User: The target is a response regulator receiver protein from Methanoregulaceae.

Target sequence: MSGETILVVEDEGLIALHMTEVLERAGYRISGTVYSGERALRTLDTSPQPDLVLMDIGLAGSIDGIETAKKIRQRFIFPIIFLTAYSDEARIEKAKEVSSTGFLVKPVTEEDLITAIRRALDQPAGS

Starting antibody Fv, with the heavy (HC) and light (LC) chains each numbered sequentially: VH: QVQLVQSGAEVKKPGSSVKVSCKASGGSFSKSAIHWVRQAPGQGLEWIGRILPVDGNTNYNQKFKGRATITADKSTSTAYMELSSLRSEDTAVYYCARQEWRGKHLLNYWGQGTLVTVSS VL: QIQLTQSPSSLSASVGDRVTITCSASSSVSFIYWYQQKPGKAPKAWIYYTSNLQSGVPSRFSGSGSGTDYTLTISSLQPEDFATYYCQQSYGGPYTFGGGTKVEIK

This is the structural model for those sequences.
Amino acid sequence: MSGETILVVEDEGLIALHMTEVLERAGYRISGTVYSGERALRTLDTSPQPDLVLMDIGLAGSIDGIETAKKIRQRFIFPIIFLTAYSDEARIEKAKEVSSTGFLVKPVTEEDLITAIRRALDQPAGS
Amino acid sequence: QVQLVQSGAEVKKPGSSVKVSCKASGGSFSKSAIHWVRQAPGQGLEWIGRILPVDGNTNYNQKFKGRATITADKSTSTAYMELSSLRSEDTAVYYCARQEWRGKHLLNYWGQGTLVTVSS
Amino acid sequence: QIQLTQSPSSLSASVGDRVTITCSASSSVSFIYWYQQKPGKAPKAWIYYTSNLQSGVPSRFSGSGSGTDYTLTISSLQPEDFATYYCQQSYGGPYTFGGGTKVEIK
Repeated sequence: MSGETILVVEDEGLIALHMTEVLERAGYRISGTVYSGERALRTLDTSPQPDLVLMDIGLAGSIDGIETAKKIRQRFIFPIIFLTAYSDEARIEKAKEVSSTGFLVKPVTEEDLITAIRRALDQPAGS
Repeated sequence: QVQLVQSGAEVKKPGSSVKVSCKASGGSFSKSAIHWVRQAPGQGLEWIGRILPVDGNTNYNQKFKGRATITADKSTSTAYMELSSLRSEDTAVYYCARQEWRGKHLLNYWGQGTLVTVSS
Repeated sequence: QIQLTQSPSSLSASVGDRVTITCSASSSVSFIYWYQQKPGKAPKAWIYYTSNLQSGVPSRFSGSGSGTDYTLTISSLQPEDFATYYCQQSYGGPYTFGGGTKVEIK
């Protein structure tokens, strides 16, 4: 694995911890784990950017994952992968308006998570 | 290696339009942003806008909104900038510049520039 | 939209001089980027994230600053360093550039 950095934006702590463990085993570095869109934007404002953002589509707080992604796209072009709790066509259609995004439906298998990230990062399958 | 090759110089009359092309090679065109920056003679750099070729999403400097149109063709890896209602103050060298998605807001690669002269 | 003001707009210096260029933002930004441009040429990416040198940039160059106030410093000016230097930011979304600082031979 190439050691690319990932910012995890997930307000459920056990889900965030699990994803972090999976990603680190696969060779990725976690640049941060934050539990709100506001925190994600602050992290992006004050730190070198990650290679990818993994983000819950339905974040709690004053801005949800879609609004967060729209604000991210004002300044950044790295891929964003949304996590959704179930297939929600309305949210997914709104989120598709944000450039360079992908989707995973929770609960996410380790295989599906890693496959989606490799695809988003232009990494070869099975390398 | 990444290269950006722009179309040749143009002489235009006031009130007309110009369309400048920027052909990219190397790297992933779809995962980049193509920016347009101009420089009037003896002056500094002025950002016009940018496009994400993946889906055509654009963002413009408010000064040029309504006059500038930025497009991209993924099949030819070419971006275009069209500026309408030209005036003499639009005389400048127009650059395309490529931001790689790992490029950290830096404009890593620049075209050679296209001189557009607007005169009567 | 965040405005960047560079100072001075031009300066004359001798080979070996220490040169400092400032870039002031109208509101706080996290990072400043620098470009070098020689006459008749496109700008070159020079410094990113305020202080990191692009590959091939000599170690006599350095960048520093935070908030609204940023600097580019050349510790010992060389003949190839005579150029115009631009700062740039993208914190607010739209890119903006400083007005440039022309470094000339004294």

Every structure and binding outcome here comes from prediction, not measurement.

What does HC K104F do in the first round?

Advisor: It is predicted to weaken binding sharply. HC Lys104 lies against target Gln49 and forms a salt bridge with target Asp51. Phenylalanine cannot pair with that charge, a likely cause, though the mutant has no reliable pose to inspect. The starting design remains the current lead.

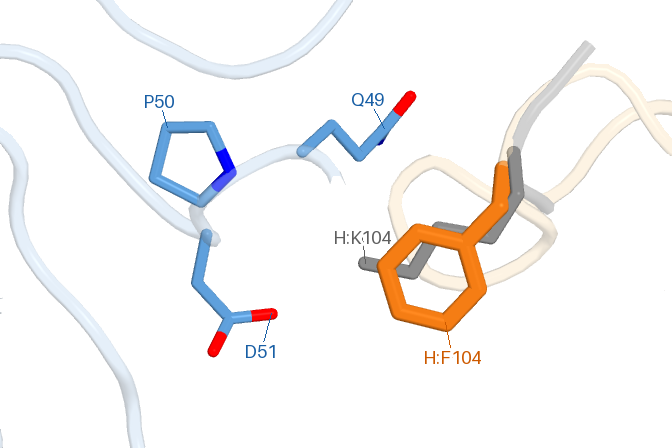
HC K104F beside target Gln49, Pro50 and Asp51, with the old side chain gray, the new one orange and target residues blue. Only one of the repeated predictions is pictured each time, with dashes for its possible hydrogen bonds; the text follows the consensus of the predictions, so the two can differ.

User: What about HC P53L together with HC D55S?

Advisor: The modelled interface improves, and both mutations are kept. HC position 53 has no persistent contact before or after. HC Asp55 hydrogen-bonds to target Ser99, whereas serine bonds to the backbone of target Arg73. HC Val54 now bonds to target Ser99 through its backbone and meets target Ile77, which HC Ala33 releases, while HC Leu52 reaches target Arg75. The loop seems to settle better, but neither mutation can be credited alone.

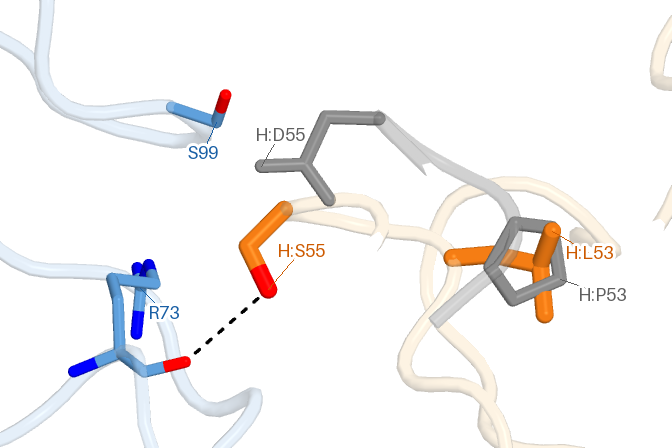
HC D55S and P53L near target Arg73 and Ser99, with the old binder laid onto the new pose.

User: How does HC V54S fare in that same CDR-H2 loop?

Advisor: It gives a poorer predicted binder, so valine stays. HC Val54 rests against target Arg73, Ile77 and Ser100, while serine only grazes target Ser99 and Ser100. Neighboring contacts with target Arg73 through Arg75 also go, although HC Lys31 and Trp101 gain contacts. Valine's branched, nonpolar side chain probably helps seat the loop.

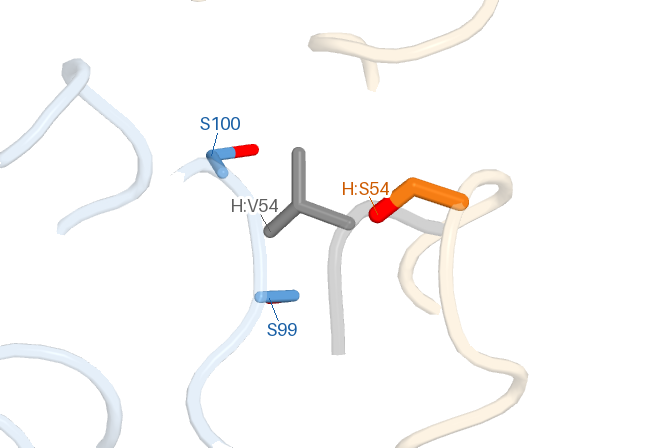
HC V54S near target Ser99 and Ser100, with the old binder superimposed on the new pose.

User: And LC Y91R?

Advisor: Predicted binding is essentially unchanged, and the current lead keeps tyrosine. LC Tyr91, in CDR-L3, leans on target Asp45. Arginine hardly reaches that residue, so the opposite charges yield no salt bridge.

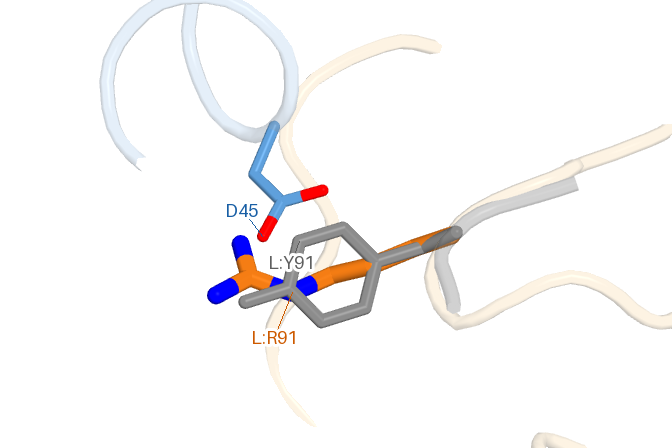
LC Y91R beside target Asp45.

User: What happens with HC K31R?

Advisor: It is computed to be favorable and joins the current lead. In CDR-H1, lysine's salt bridge with target Asp122 gives way to a hydrogen bond from arginine to the backbone of target Ala120, and HC Trp101 picks up contact with target Asp122. Arginine's longer reach and broad hydrogen-bonding tip may suit the backbone carbonyl.

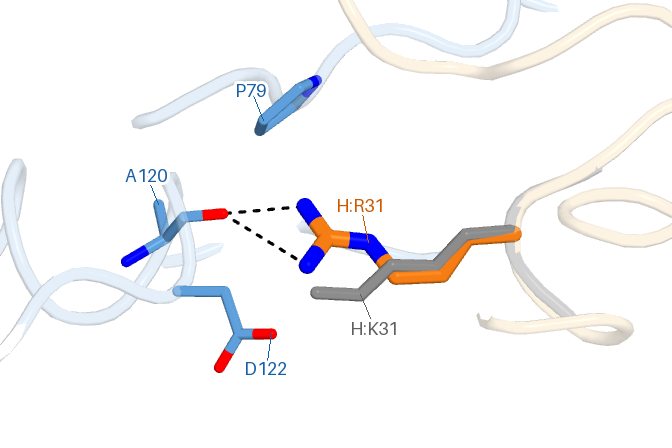
HC K31R with target Pro79, Ala120 and Asp122.

User: Suppose HC A33W is paired with HC E100L?

Advisor: The pair is predicted to destabilize the complex severely and is dropped. HC Ala33 and Glu100 only brush target Ile77, and the mutant cannot be placed with confidence. Tryptophan may be too bulky for alanine's space, but the lost glutamate could also matter.

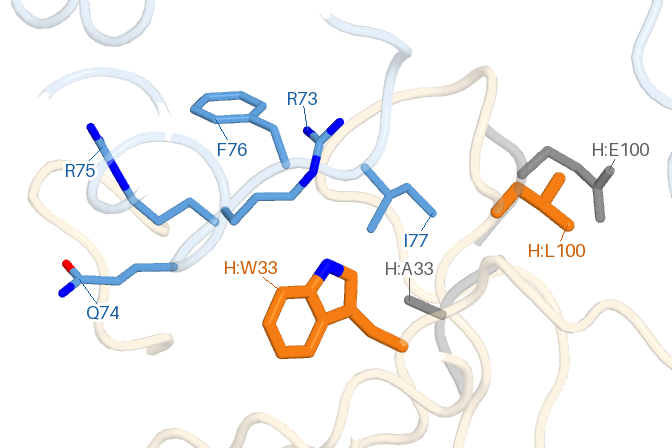
HC A33W and E100L with target Arg73 through Ile77.

User: What comes of HC H105N plus LC P94L?

Advisor: This is a better predicted binder, and both mutations carry forward. In CDR-H3, HC Asn105 retains histidine's hydrogen bond to target Gln49 but not its packing against target Phe76. LC position 94 has no lasting contact either way. HC Asn57 and Asn59 gain bonds to the backbone of target Arg73 and Gln74, respectively, while HC Arg50 shifts its backbone bond from target Gln74 to Arg75. That wider network may explain the gain, whichever mutation produces it.

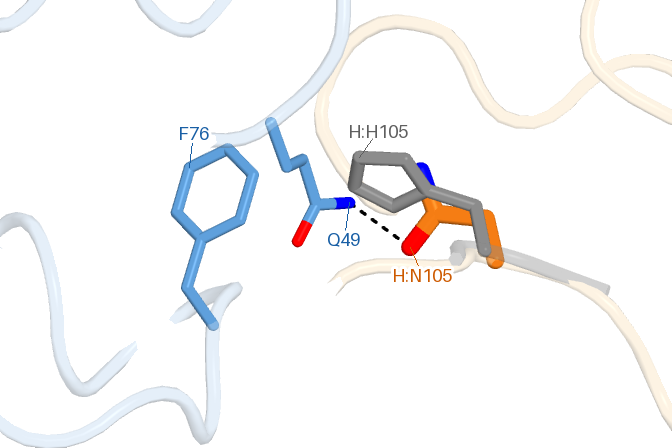
HC H105N with target Gln49 and Phe76.

User: What if HC R31K now puts the lysine back?

Advisor: The modelled interface deteriorates, so arginine stays. The salt bridge to target Asp122 returns and the bond to the backbone of target Ala120 disappears. Arginine is thus preferred in two backgrounds: a salt bridge is not automatically the more useful contact.

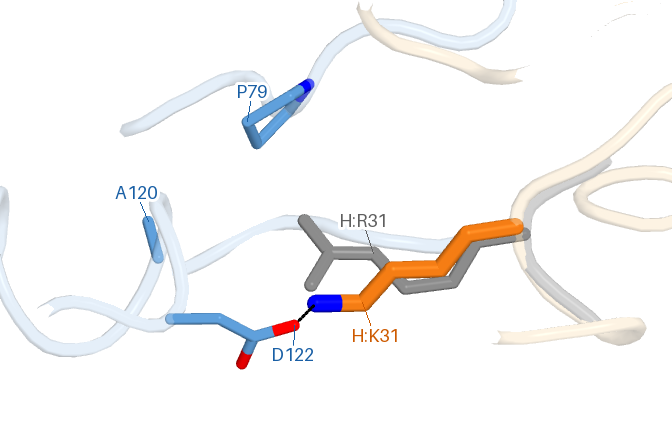
HC R31K with target Pro79, Ala120 and Asp122.

User: How does a round with HC L52Y turn out?

Advisor: It is computed to be strongly unfavorable, and leucine is retained. HC Leu52 sits against target Gln74, Arg75 and Ile77. Tyrosine adds target Arg73 and Phe76 and bonds to the backbone of target Arg75. However, HC Arg50 moves its bond from there to target Gln74, and HC Ser55 loses its hold on target Arg73. The larger ring apparently gains contacts at its neighbors' expense.

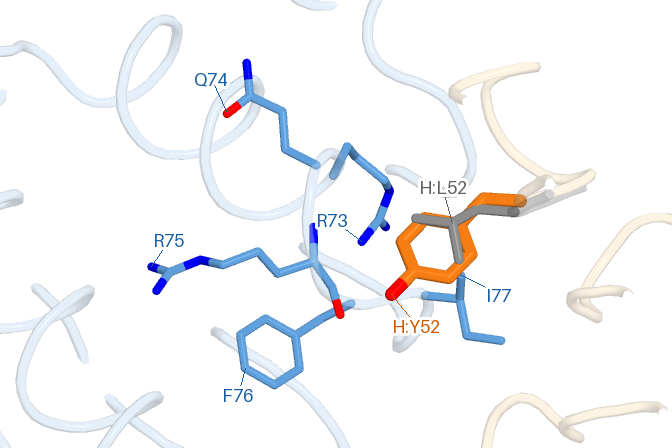
HC L52Y with target Arg73 through Ile77.

User: And HC R31A combined with HC R50K?

Advisor: They make a much poorer predicted binder, and neither is kept. HC Ala31 touches target Pro124 but cannot supply arginine's bond to target Ala120. HC Lys50 only skims target Arg75, where arginine both packs and bonds. HC Gln99 also loses target Ile77, while HC Trp101 gains target Pro124. Losing HC Arg31 plausibly contributes, though this round does not separate the mutations.

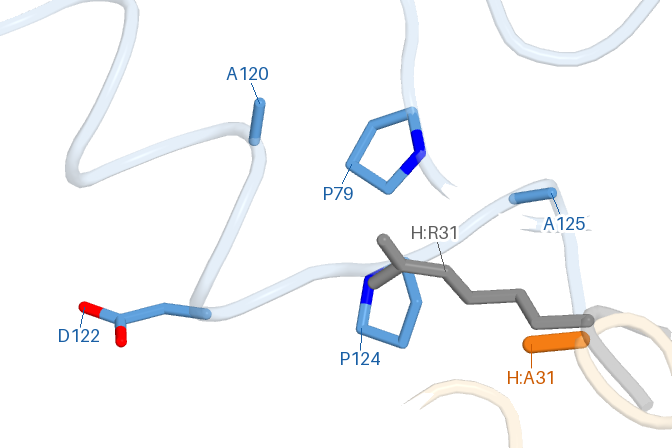
HC R31A with target Pro79, Ala120, Asp122, Pro124 and Ala125.

User: What does HC L52R do?

Advisor: It is predicted to weaken binding greatly, leaving the current lead as it is. No dependable pose emerges to compare with leucine's fit against target Gln74, Arg75 and Ile77. Together with the tyrosine result, this suggests a site suited to a compact nonpolar residue. A positive charge near the target's arginines may add a penalty.

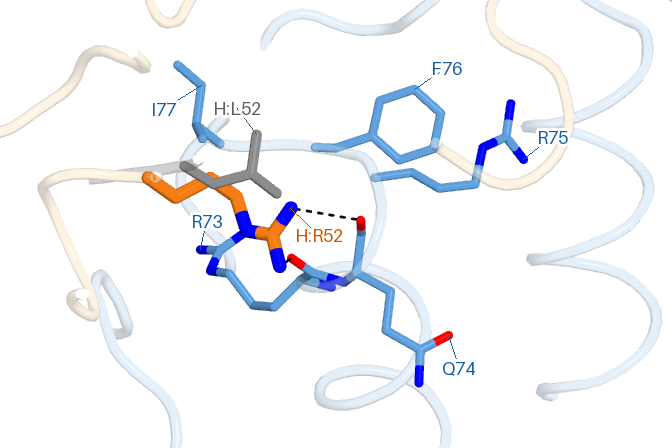
HC L52R with target Arg73 through Ile77.

User: How about HC R102L with LC Y91R?

Advisor: The modelled interface deteriorates markedly, and both are discarded. HC Arg102 lightly touches target Leu121 and Asp122, whereas leucine lies against target Asp51. LC Arg91 loses tyrosine's contact with target Asp45, and HC Asn59 loses its bond to target Gln74. Since LC Y91R alone is neutral in an earlier background, suspicion falls on HC R102L, which puts a nonpolar group beside a carboxylate.

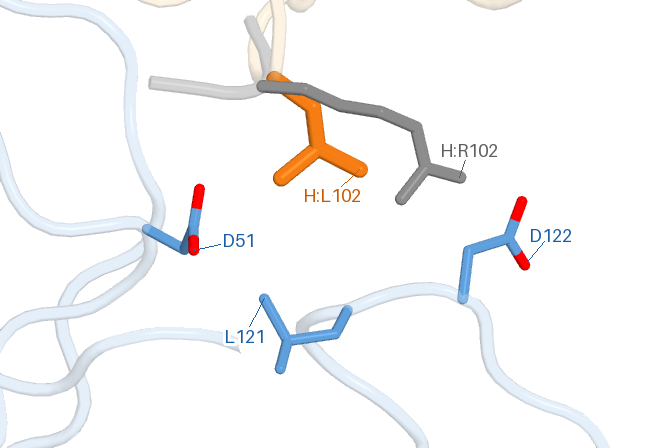
HC R102L with target Asp51, Leu121 and Asp122.

User: What is the effect of HC G103L?

Advisor: It is predicted to destabilize the complex, so glycine remains. HC Gly103 has no stable target contact, and leucine only just reaches target Gln49. HC Asn57 and Asn59 lose their bonds to the target backbone, and HC Arg50 switches from target Arg75 to Gln74. Glycine may allow a CDR-H3 shape that keeps the other loops aligned.

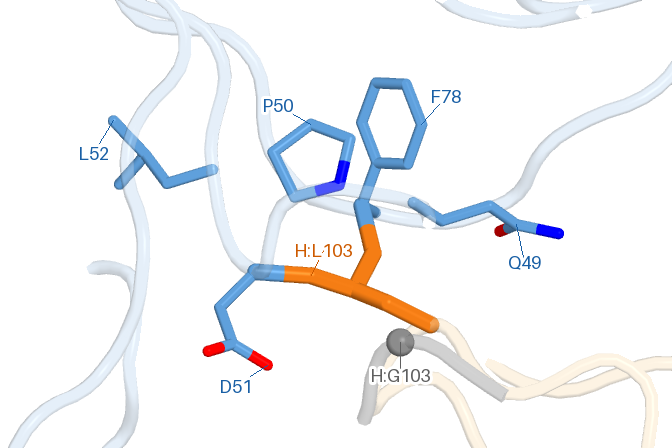
HC G103L with target Gln49 through Leu52 and Phe78.

User: And HC E100Y alongside HC G103A?

Advisor: The combination is computed to be unfavorable and is not adopted. HC Tyr100 grazes target Ile77 just as glutamate does, and HC Ala103, like glycine, makes no consistent contact. The bonds from HC Asn57 and Asn59 vanish again, suggesting an indirect effect of loop shape from either mutation or both.

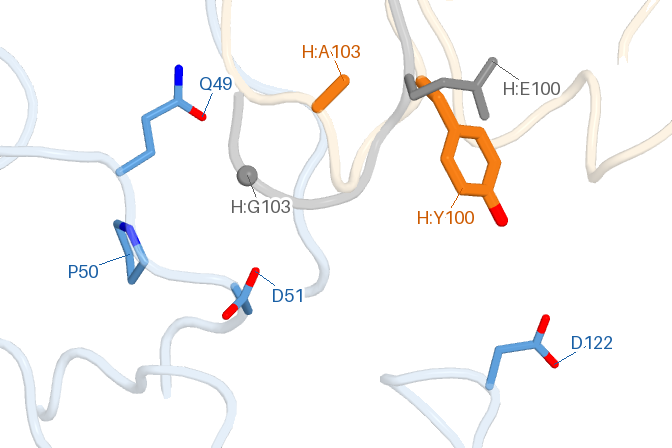
HC E100Y and G103A with target Gln49, Pro50, Asp51 and Asp122.

User: Where do HC S55N and LC F31Y take the design?

Advisor: To a poorer predicted binder, so the current lead stands. LC Tyr31 covers target Ser47 and Pro48 as phenylalanine does. HC Asn55 keeps serine's bond to the backbone of target Arg73 but loses its packing there. HC Val54 also loses that residue, HC Asn57 stops bonding to it, and HC Arg50 shifts to target Gln74. A looser fit around target Arg73 may be responsible, though neither mutation is tested alone.

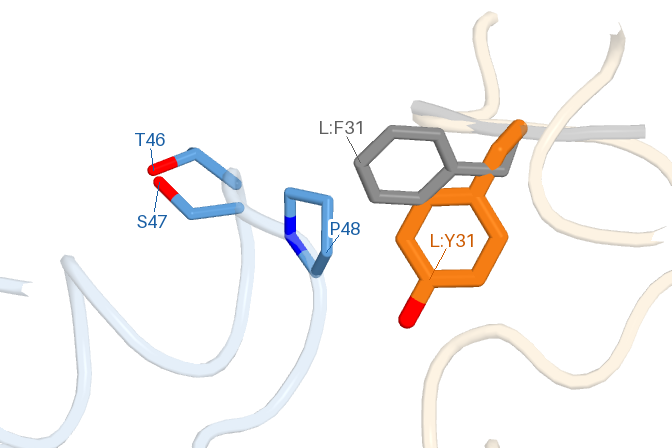
LC F31Y with target Thr46, Ser47 and Pro48.

User: What about HC R50N?

Advisor: It is predicted to strengthen binding and enters the current lead. HC Arg50 lies against target Arg75 and bonds to its backbone, while asparagine makes no sustained contact, so the contacts do not explain the gain. One possibility is relief of repulsion from target Arg75, which the earlier lysine would not provide.

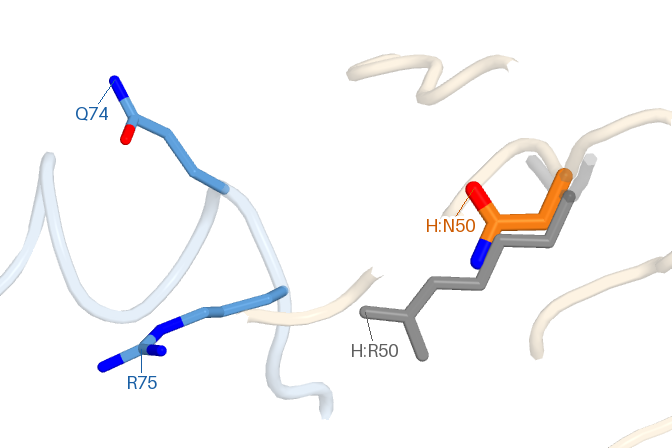
HC R50N with target Gln74 and Arg75.

User: Which design is best overall?

Advisor: The one carrying HC K31R, R50N, P53L, D55S and H105N with LC P94L. It is a far better predicted binder than the start, with a confidently modelled interface.

Its sequence: VH: QVQLVQSGAEVKKPGSSVKVSCKASGGSFSRSAIHWVRQAPGQGLEWIGNILLVSGNTNYNQKFKGRATITADKSTSTAYMELSSLRSEDTAVYYCARQEWRGKNLLNYWGQGTLVTVSS VL: QIQLTQSPSSLSASVGDRVTITCSASSSVSFIYWYQQKPGKAPKAWIYYTSNLQSGVPSRFSGSGSGTDYTLTISSLQPEDFATYYCQQSYGGLYTFGGGTKVEIK

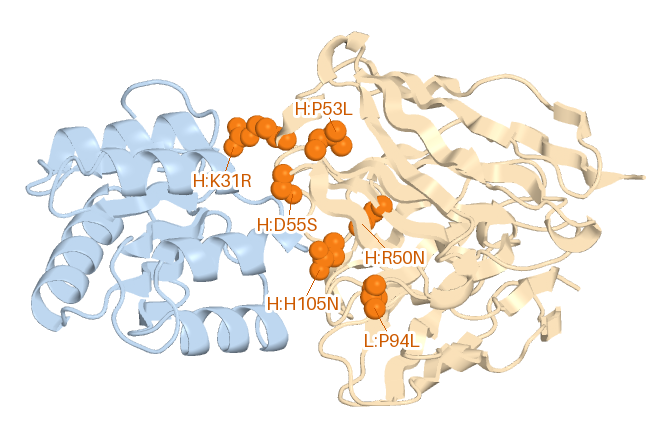
The whole final complex, with the target pale blue, the binder pale orange and side chains that differ from the start as orange spheres.

User: What does this target want from a binder?

Advisor: The predictions favor a largely nonpolar center around target Ile77, formed by small HC Ala33, compact HC Leu52 and Val54, HC Gln99, and HC Trp101, whose ring extends to target Pro79 and Leu121.

Around it, they favor hydrogen bonds to the target's backbone: short polar HC Ser55, Asn57 and Asn59 for target Arg73 and Gln74, and long HC Arg31 and Arg102 for target Ala120 and Leu121. Positive HC Lys104 pairs with target Asp51, and HC Asn105 bonds to target Gln49. LC Ser30 and aromatic LC Phe31, Tyr49 and Tyr91 line the stretch from target Asp45 to Gln49, although LC position 91 tolerates arginine as a single mutation.

Neutral HC Asn50 and flexible HC Gly103 are preferred even without direct contacts. The predictions argue against large or charged replacements for HC Leu52, a small polar one for HC Val54, shortening HC Arg31, and exchanging the charge of HC Lys104 for an aromatic ring.